A nanobody on a cupin domain-containing protein, read one edit at a time

Near the C-terminal end of the target, an aspartate sits between two valines: one negative charge in an otherwise greasy stretch that ends in a tryptophan. The target is a cupin domain-containing protein from a Chitinophagaceae bacterium, and the binder is a nanobody, a single antibody domain that reaches its target mainly through three loops, CDR1 to CDR3. Every structure and every outcome below came from a model's prediction; none was measured at the bench.

Target sequence: MRYLIVFACFSVTNLFAQSHVSLDTLIPKGAYENISLQPLNSDSNVTSIVIWIKEEVKPHLHATHSEHAYILEGSGRMLLDGKTIDVKAGDLIFMPQGIVHAVKVTSAVPMKVLSIQAPAFDGKDRIAVDVQW
Starting nanobody: QVQLVESGGGLVQAGGSLRLSCAASGSTSSIILMGWYRQAPGKQRDFLAVILSDGRPAYADSVKGRFTISRDNAKNTAYLQMNSLKVEDTAVYYCAAVLRDGSGKHYWGQGTQVTVSS

Predicted structure:
Amino acid sequence: MRYLIVFACFSVTNLFAQSHVSLDTLIPKGAYENISLQPLNSDSNVTSIVIWIKEEVKPHLHATHSEHAYILEGSGRMLLDGKTIDVKAGDLIFMPQGIVHAVKVTSAVPMKVLSIQAPAFDGKDRIAVDVQW
Amino acid sequence: QVQLVESGGGLVQAGGSLRLSCAASGSTSSIILMGWYRQAPGKQRDFLAVILSDGRPAYADSVKGRFTISRDNAKNTAYLQMNSLKVEDTAVYYCAAVLRDGSGKHYWGQGTQVTVSS
């Protein structure tokens, strides 16, 4: 009985309350050291999250998710599948399943990123990889 | 730099099983993960499974429960046990490794054909 009941318990009725979000004015809810996450919307097929990054996201991969990241503010240097690329506001990045990625923030302001992950993402499909970049 | 050689592919009936092997040579002490991908004709290469050097595996949802990744660190070899095979599992299967070399690059084998017949 531990958690099959939770699935039946009703995410569906709340989905429509979150259909519109203004990203331009969204700010972190409080103080944070490196990374602040704010989930926006989720159903079984997709999750959207806003992420603020002050310093870095360490190398990792997703085994069960693909991720699009759209840079809203700031800039950085990104490790992606063996390449180092400079990224900035306005860039869209695709991170397929199994592909190692990381970022080091280069801007004075935090990077603000819209992350879209498919299927639904609960934060647990993040496999750290010590590539020493 | 590593070289990866896959083996164990072939023809198998639907519902059957096959075990793939991937032997690594070269800078094998630097390997931080090994993984398996596949590519069917006309499709992009799909992630299947990864195993970290500490033995922790992870799987794509499409193969979880049917495929098992394992490794023998003494032999620098990763394995993919494939059970309950379906015609849609027909593909070239590729081994990959990522090294602790700062790049995050996948080093690829040449691939082994798996054909599942009905």

Residues are numbered sequentially along each chain. The aspartate is D130 of the target, flanked by V129 and V131. In the starting model, I32 and L33 of the binder's CDR1 lay against this stretch, and R100 of CDR3 paired its positive charge with D130. Elsewhere in CDR3, S103 bonded backbone to backbone with the target's G82, and H106 reached G98 and I99. L52 of CDR2 covered I127, while the framework residues Y37, F47 and D61 met G98, the A63/Q97/G98 patch and T64. Each mutant below was compared with the baseline, the best design up to that point.

1. D101E. D101 sat in the binder's CDR3 and made only slight contact with the target's V131. The edit kept the negative charge and lengthened the side chain by one carbon. Here's what D101E was predicted to do to this binder: it raised affinity, and the edit was carried into the baseline. E101 itself still made only slight contact, now with Q132. The larger changes were nearby: R100 gained a backbone-to-backbone hydrogen bond with Q132 and S103 packed against G82, while L33 lost its packing on V129 and G102 its backbone bond to V131. The gain may have come from this resettling of the loop, since E101's own contacts don't explain it.

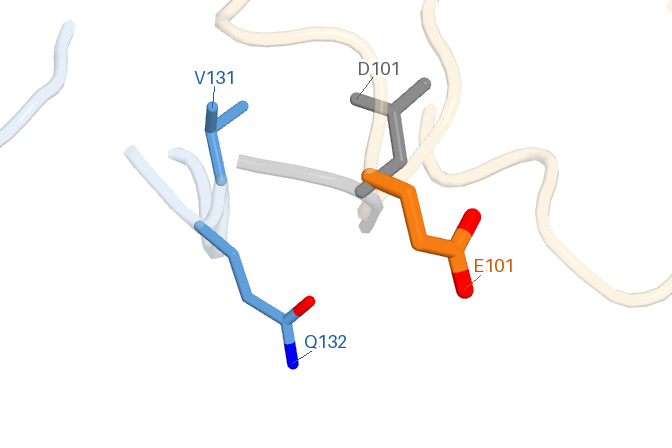
Close-up of D101E, with the old side chain in gray, the new one in orange and the target's V131 and Q132 in blue. Here and below, any dashes link polar atoms that lie close in one sampled model; the text counts only contacts that most of the models share.

2. G104L. G104, also in CDR3, lay lightly against D81, G82, V100 and V131 of the target. Leucine put a greasy side chain where there had been none. For the G104L variant, the interface with the target was predicted to bind far worse, so the baseline stayed as it was. L104 did pack on L79 and V131, and L33, V50 and H106 picked up contacts with V129, L61 and D81. But R100 lost its backbone bond to Q132, and S103 lost both its bond to G82 and its packing there. A likely reason is size: the new side chain seems to have taken space the loop needed to stay close.

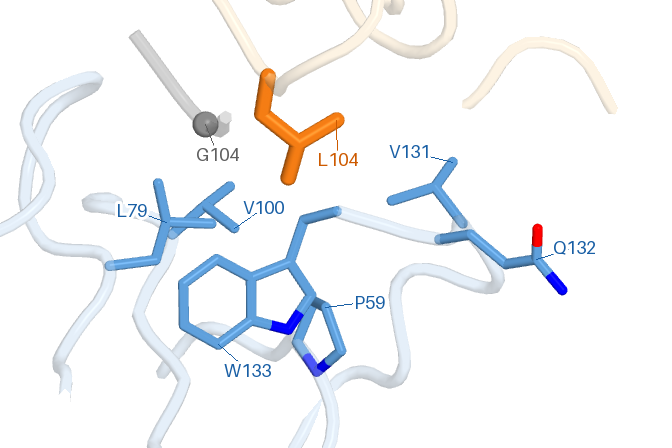
Close-up of G104L, with the old binder laid onto the new pose and the target's L79, V131 and Q132 among the residues drawn.

3. I32K. In the baseline, CDR1's I32 packed on D130 and V131. Lysine offered a positive charge to the target's aspartate. I32K, compared with the baseline, was predicted to reduce affinity for the target, and it was not kept. K32 still lay against D130 but no longer against V131. Other contacts appeared, including L33 on V129, V98 on V100 and a salt bridge from R100 to D130. The likely cost was placing a charged side chain among valines, which attraction to D130 did not appear to repay.

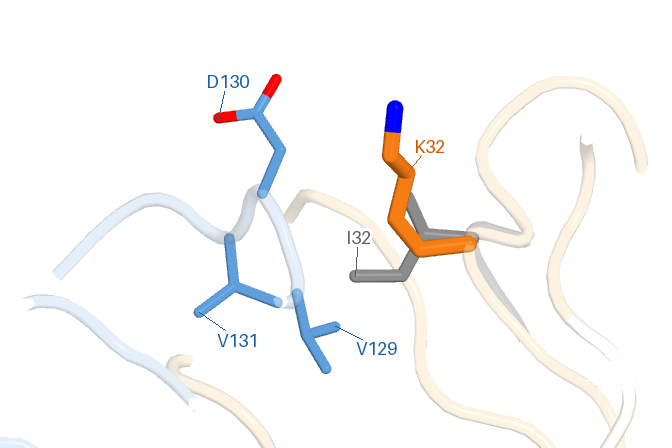
Close-up of I32K beside the target's V129, D130 and V131.

4. I32Y. The same isoleucine, with the same contacts to D130 and V131, was replaced by tyrosine, which is larger, aromatic and able to hydrogen-bond. In the I32Y variant, the binder's hold on the target was predicted to be weaker, and the baseline did not change. Y32's side chain bonded to the backbone of A128 and D130 and packed on V129 and D130. L33 also met V129, and S103 met W133. Against that, R100 lost its packing on Q132 and S103 its packing on G82. The new contacts look good on paper, so the list alone doesn't settle why the mutant lost ground; the losses in CDR3 may be part of it.

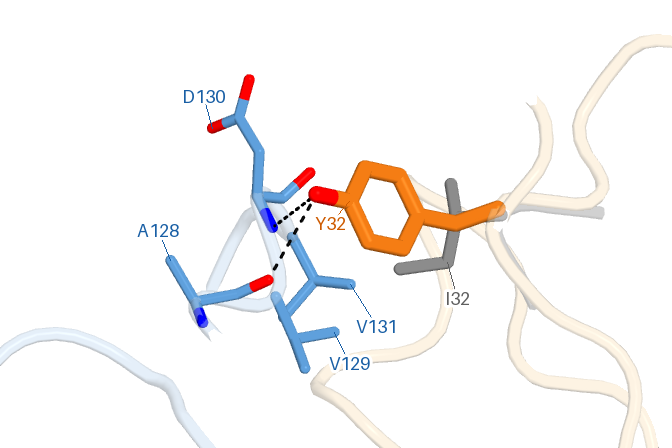
Close-up of I32Y beside the target's A128, V129, D130 and V131.

5. H106L. H106, near the end of CDR3, was well connected: its backbone bonded to D81, its side chain bonded to D81 and to the backbone of G98, and its ring packed on I99. Leucine can make none of those side-chain hydrogen bonds. Here's what H106L was predicted to do to this binder: it raised affinity, and the edit joined D101E in the baseline. L106 kept only the backbone bond to D81, while L33 regained its packing on V129. The contacts don't explain the gain. One possibility is that leucine, being nonpolar, paid less to leave water than histidine did.

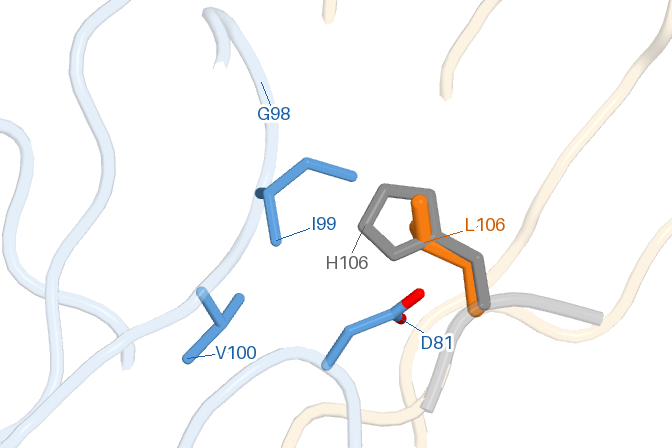
Close-up of H106L beside the target's D81, G98, I99 and V100.

6. L106Y. The new leucine touched the target through its backbone bond to D81. Tyrosine brought back a ring and a polar group. For the L106Y variant, the interface was predicted to bind about as well as before, so the baseline stood. Y106's side chain bonded to the backbone of G98 and V100 and packed on I99 and V100, but the backbone bond to D81 was gone. S103 exchanged its backbone bond to G82 for one to Q132, G104 formed one to G82, and I32 lost its packing on D130. Gains and losses probably cancelled out.

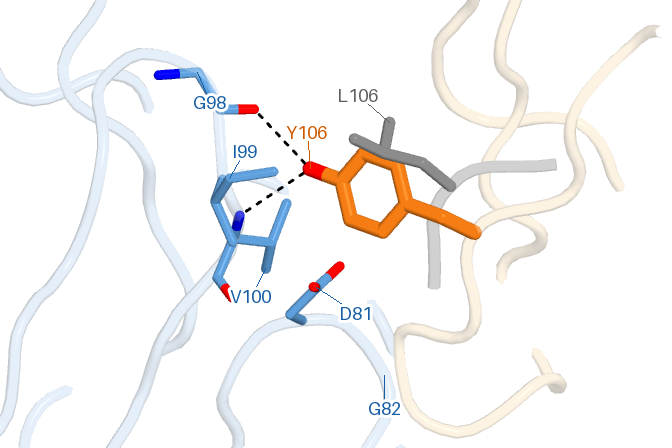
Close-up of L106Y beside the target's D81, G82, G98, I99 and V100.

7. L33Q. L33 of CDR1 packed on V129. Glutamine is similar in length but polar. L33Q, compared with the baseline, was predicted to reduce affinity for the target by a wide margin, and it was dropped. Q33 only grazed L61 and V129, and in CDR3 R100 lost its packing on Q132 and S103 its packing on G82. The likely reason is polarity: glutamine's amide gains little beside a leucine and a valine.

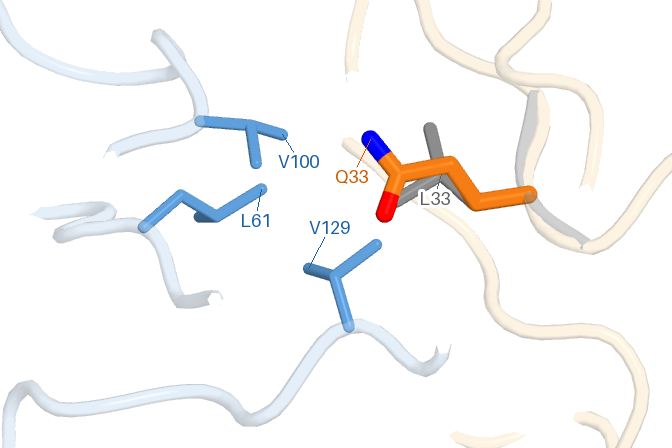
Close-up of L33Q beside the target's L61, V100 and V129.

8. R100L. In the baseline, R100 bonded backbone to backbone with Q132 and packed on it; the starting model's salt bridge to D130 was no longer present. Leucine removed the positive charge. In the R100L variant, the binder's hold on the target was predicted to be essentially unchanged, and the baseline kept its arginine. L100 held the backbone bond and packed on both V131 and Q132, though I32 lost its contact with D130. The charge probably added little here, because the backbone bond needs no particular side chain.

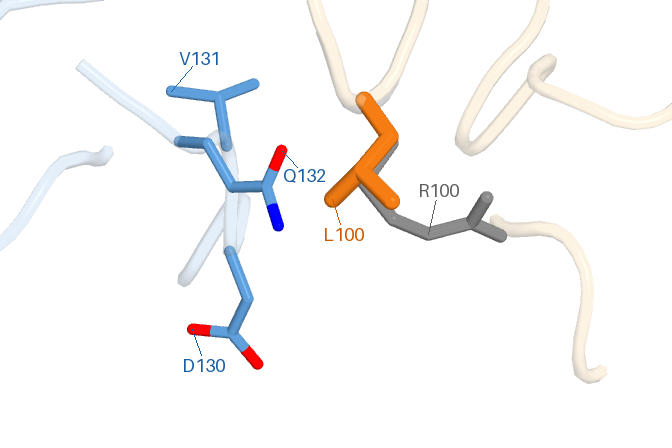
Close-up of R100L beside the target's D130, V131 and Q132.

9. S103G. S103 bonded to G82 through its backbone and also packed there. Glycine removed the side chain. Here's what S103G was predicted to do to this binder: it left affinity about the same, and the baseline was not altered. G103 kept the backbone bond and lost the packing. The serine side chain, it seems, contributed little.

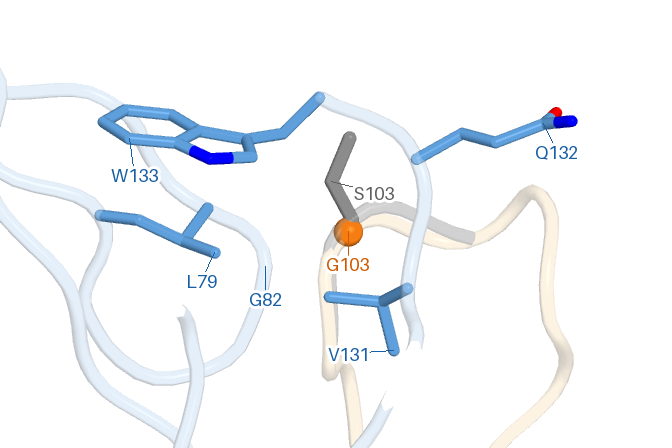
Close-up of S103G beside the target's G82, with L79, V131, Q132 and W133 also drawn.

10. G104L. This edit had been tried before H106L was in place; now it was made with leucine at 106. G104 still rested lightly on D81, G82, V100 and V131. For the G104L variant, the interface was again predicted to bind far worse, and the edit was not kept. L104 packed on L79 and V131 as before. V50 met L61, R56's side chain bonded to the backbone of A128, and L106 packed on D81, but I32 lost D130, L52 lost I127 and R100 lost its backbone bond to Q132. Bulk at 104 again looks like the problem, whichever residue sits at 106.

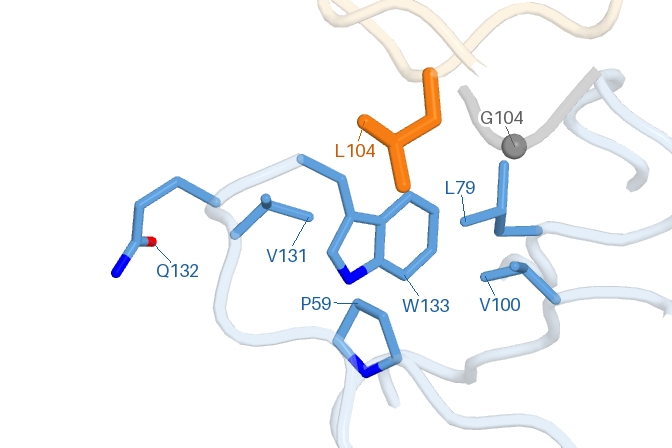
Close-up of G104L on the later baseline, with the old binder laid onto the new pose and the target's L79, V100 and V131 among the residues drawn.

11. L106G. L106 held D81 through its backbone. Glycine kept that backbone and deleted the side chain. L106G, compared with the baseline, was predicted to reduce affinity for the target greatly, so leucine stayed. The bond to D81 was still there, and no other contact was seen to change. The contacts therefore don't account for the drop; perhaps the loop needs some side-chain bulk here to hold its shape.

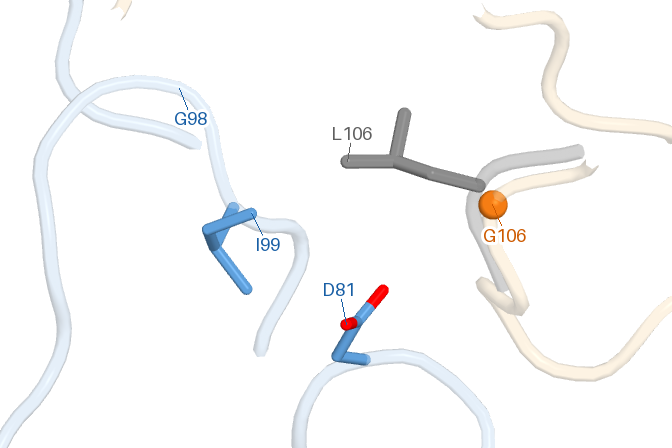
Close-up of L106G beside the target's D81, G98 and I99.

12. L33V. L33 packed on V129. Valine is also greasy, but one carbon smaller. In the L33V variant, the binder's hold on the target was predicted to be about the same, and the baseline kept its leucine. V33 still packed on V129, and V98 gained a contact with V100. A likely reason is that the nonpolar character of the side chain was preserved.

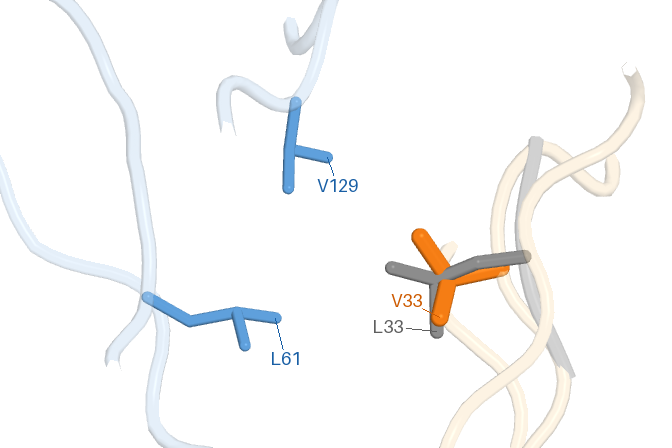
Close-up of L33V beside the target's L61 and V129.

13. I32G. By this stage I32 packed on V129, D130 and V131 together. Glycine left nothing to cover them. Here's what I32G was predicted to do to this binder: it lowered affinity by a large amount, and isoleucine stayed. G32 had no lasting contact with the target. E101 formed a backbone bond with D130 but brought its negative charge close to that aspartate's, and G102 bonded to Q132, while R100 lost both its contacts with Q132 and S103 its bond to G82. The simplest reading is that the greasy surface lost at 32 was not replaced.

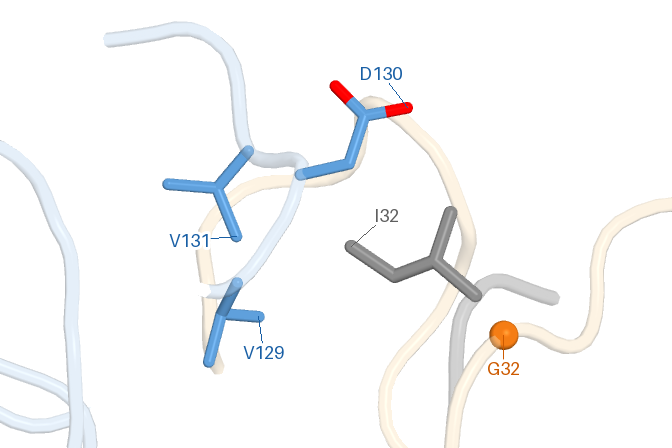
Close-up of I32G beside the target's V129, D130 and V131.

14. G104Y. G104, still in light contact with D81, G82, V100 and V131, was replaced by tyrosine, a large aromatic residue. For the G104Y variant, the interface was predicted to bind far worse, and glycine remained. The model could not place this mutant with confidence, so its new contacts can't be read. The result would fit a position with little room for a side chain.

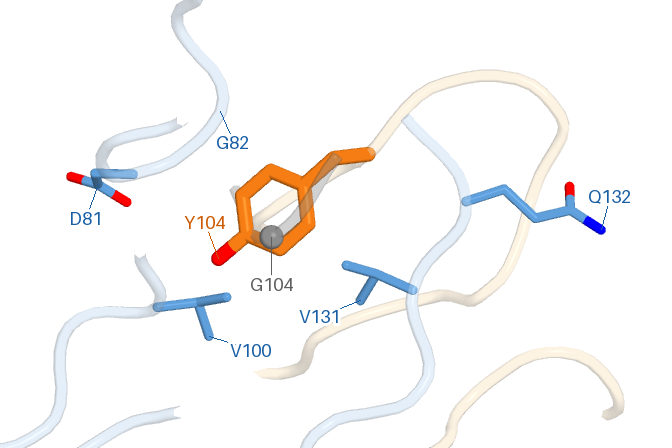
Close-up of G104Y, laid onto the earlier design's pose, with the target's D81, G82, V100, V131 and Q132.

15. A58I. A58 of CDR2 packed on I127, next to L52, which did the same. Isoleucine offered a larger greasy surface. A58I, compared with the baseline, was predicted to reduce affinity for the target sharply, and alanine was retained. I58 still packed on I127, but L52 no longer did. The bulkier side chain probably crowded out its neighbor.

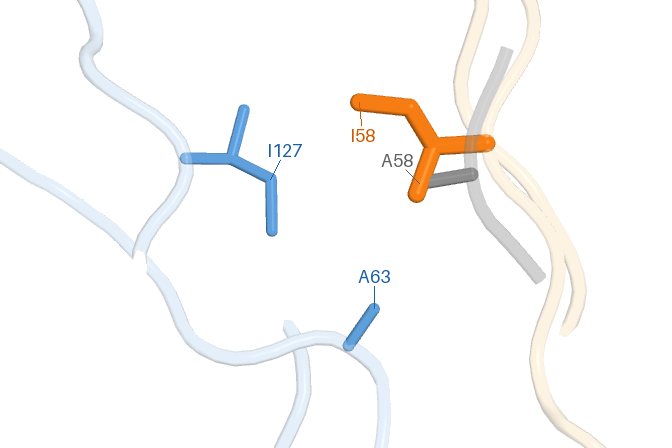
Close-up of A58I beside the target's A63 and I127.

16. K105R. K105 of CDR3 made slight contact with D81 and G82. Arginine kept the positive charge. In the K105R variant, the binder's hold on the target was predicted to be much the same, and the baseline did not move. R105 grazed the same two residues, as might be expected from so similar a side chain.

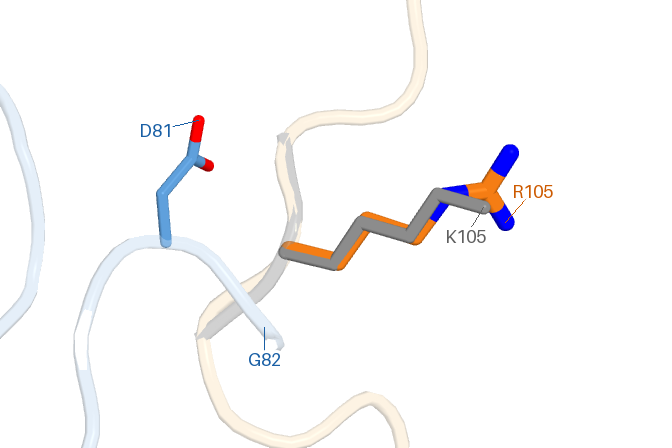
Close-up of K105R beside the target's D81 and G82.

17. G104H. G104 had the same light contacts as before, and histidine offered a ring that can hydrogen-bond. Here's what G104H was predicted to do to this binder: it lowered affinity by a large amount, and glycine stayed. H104 packed on L79, V131, Q132 and W133, and its side chain bonded to the backbone of Q132. Yet I32 lost V131, and S103 lost both its bond to G82 and its packing there. As with leucine, new contacts at 104 probably came at the expense of better ones nearby.

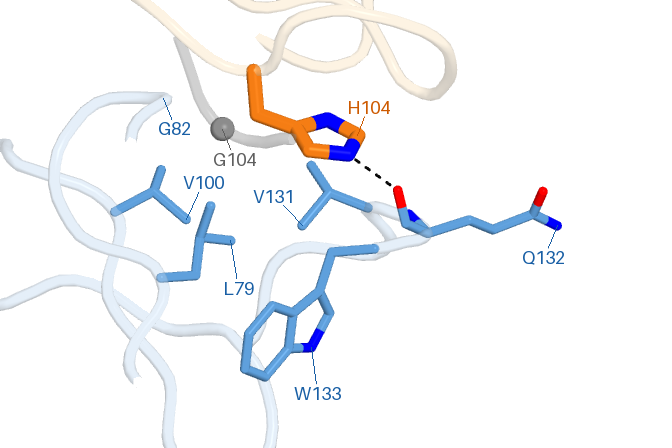
Close-up of G104H beside the target's L79, G82, V100, V131, Q132 and W133.

The best design overall was the start with D101E and H106L together, predicted to bind far better than the start itself.

Final nanobody: QVQLVESGGGLVQAGGSLRLSCAASGSTSSIILMGWYRQAPGKQRDFLAVILSDGRPAYADSVKGRFTISRDNAKNTAYLQMNSLKVEDTAVYYCAAVLREGSGKLYWGQGTQVTVSS

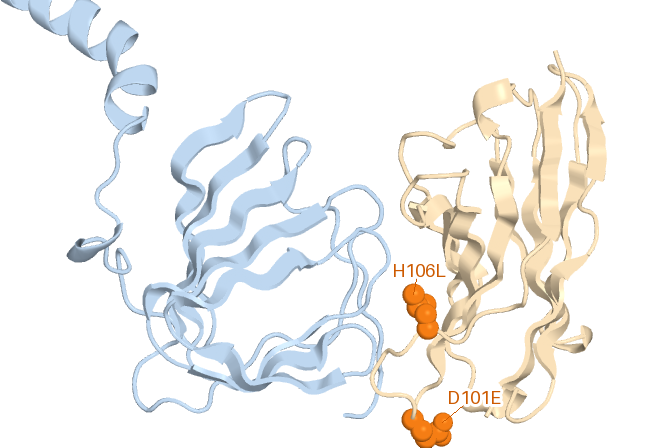
The whole final complex, with the target in pale blue, the binder in pale orange and the side chains that differ from the start as orange spheres.

What does this target want from a binder? The predictions favor a greasy CDR1 against V129 and V131. Position 32 did best as isoleucine: lysine, tyrosine and glycine were all worse, though the first two were tried before H106L was in place. Position 33 accepted leucine or valine but not glutamine. In CDR2, they favor a small residue at 58, which leaves L52 free to cover I127, though only one replacement was tried.

In CDR3, glycine at 104 is the firmest lesson: leucine, tyrosine and histidine all cost a great deal, even where they added contacts. Position 106 seems to need a side chain, with leucine and tyrosine about equal, histidine behind leucine and glycine far behind. Glutamate was preferred to aspartate at 101, for reasons the contacts leave unclear. Positions 100, 103 and 105 tolerated the single change tried at each, and at 100 and 103 the backbone bonds to Q132 and G82 survived. Y37, F47 and D61 also touch the target in the final model, but they were never varied, so their importance is untested.

The predictions advise against polar or missing side chains facing the valines, and against bulk at 104 or 58. They also suggest a habit worth keeping: before trusting a new contact, check what its neighbors gave up for it.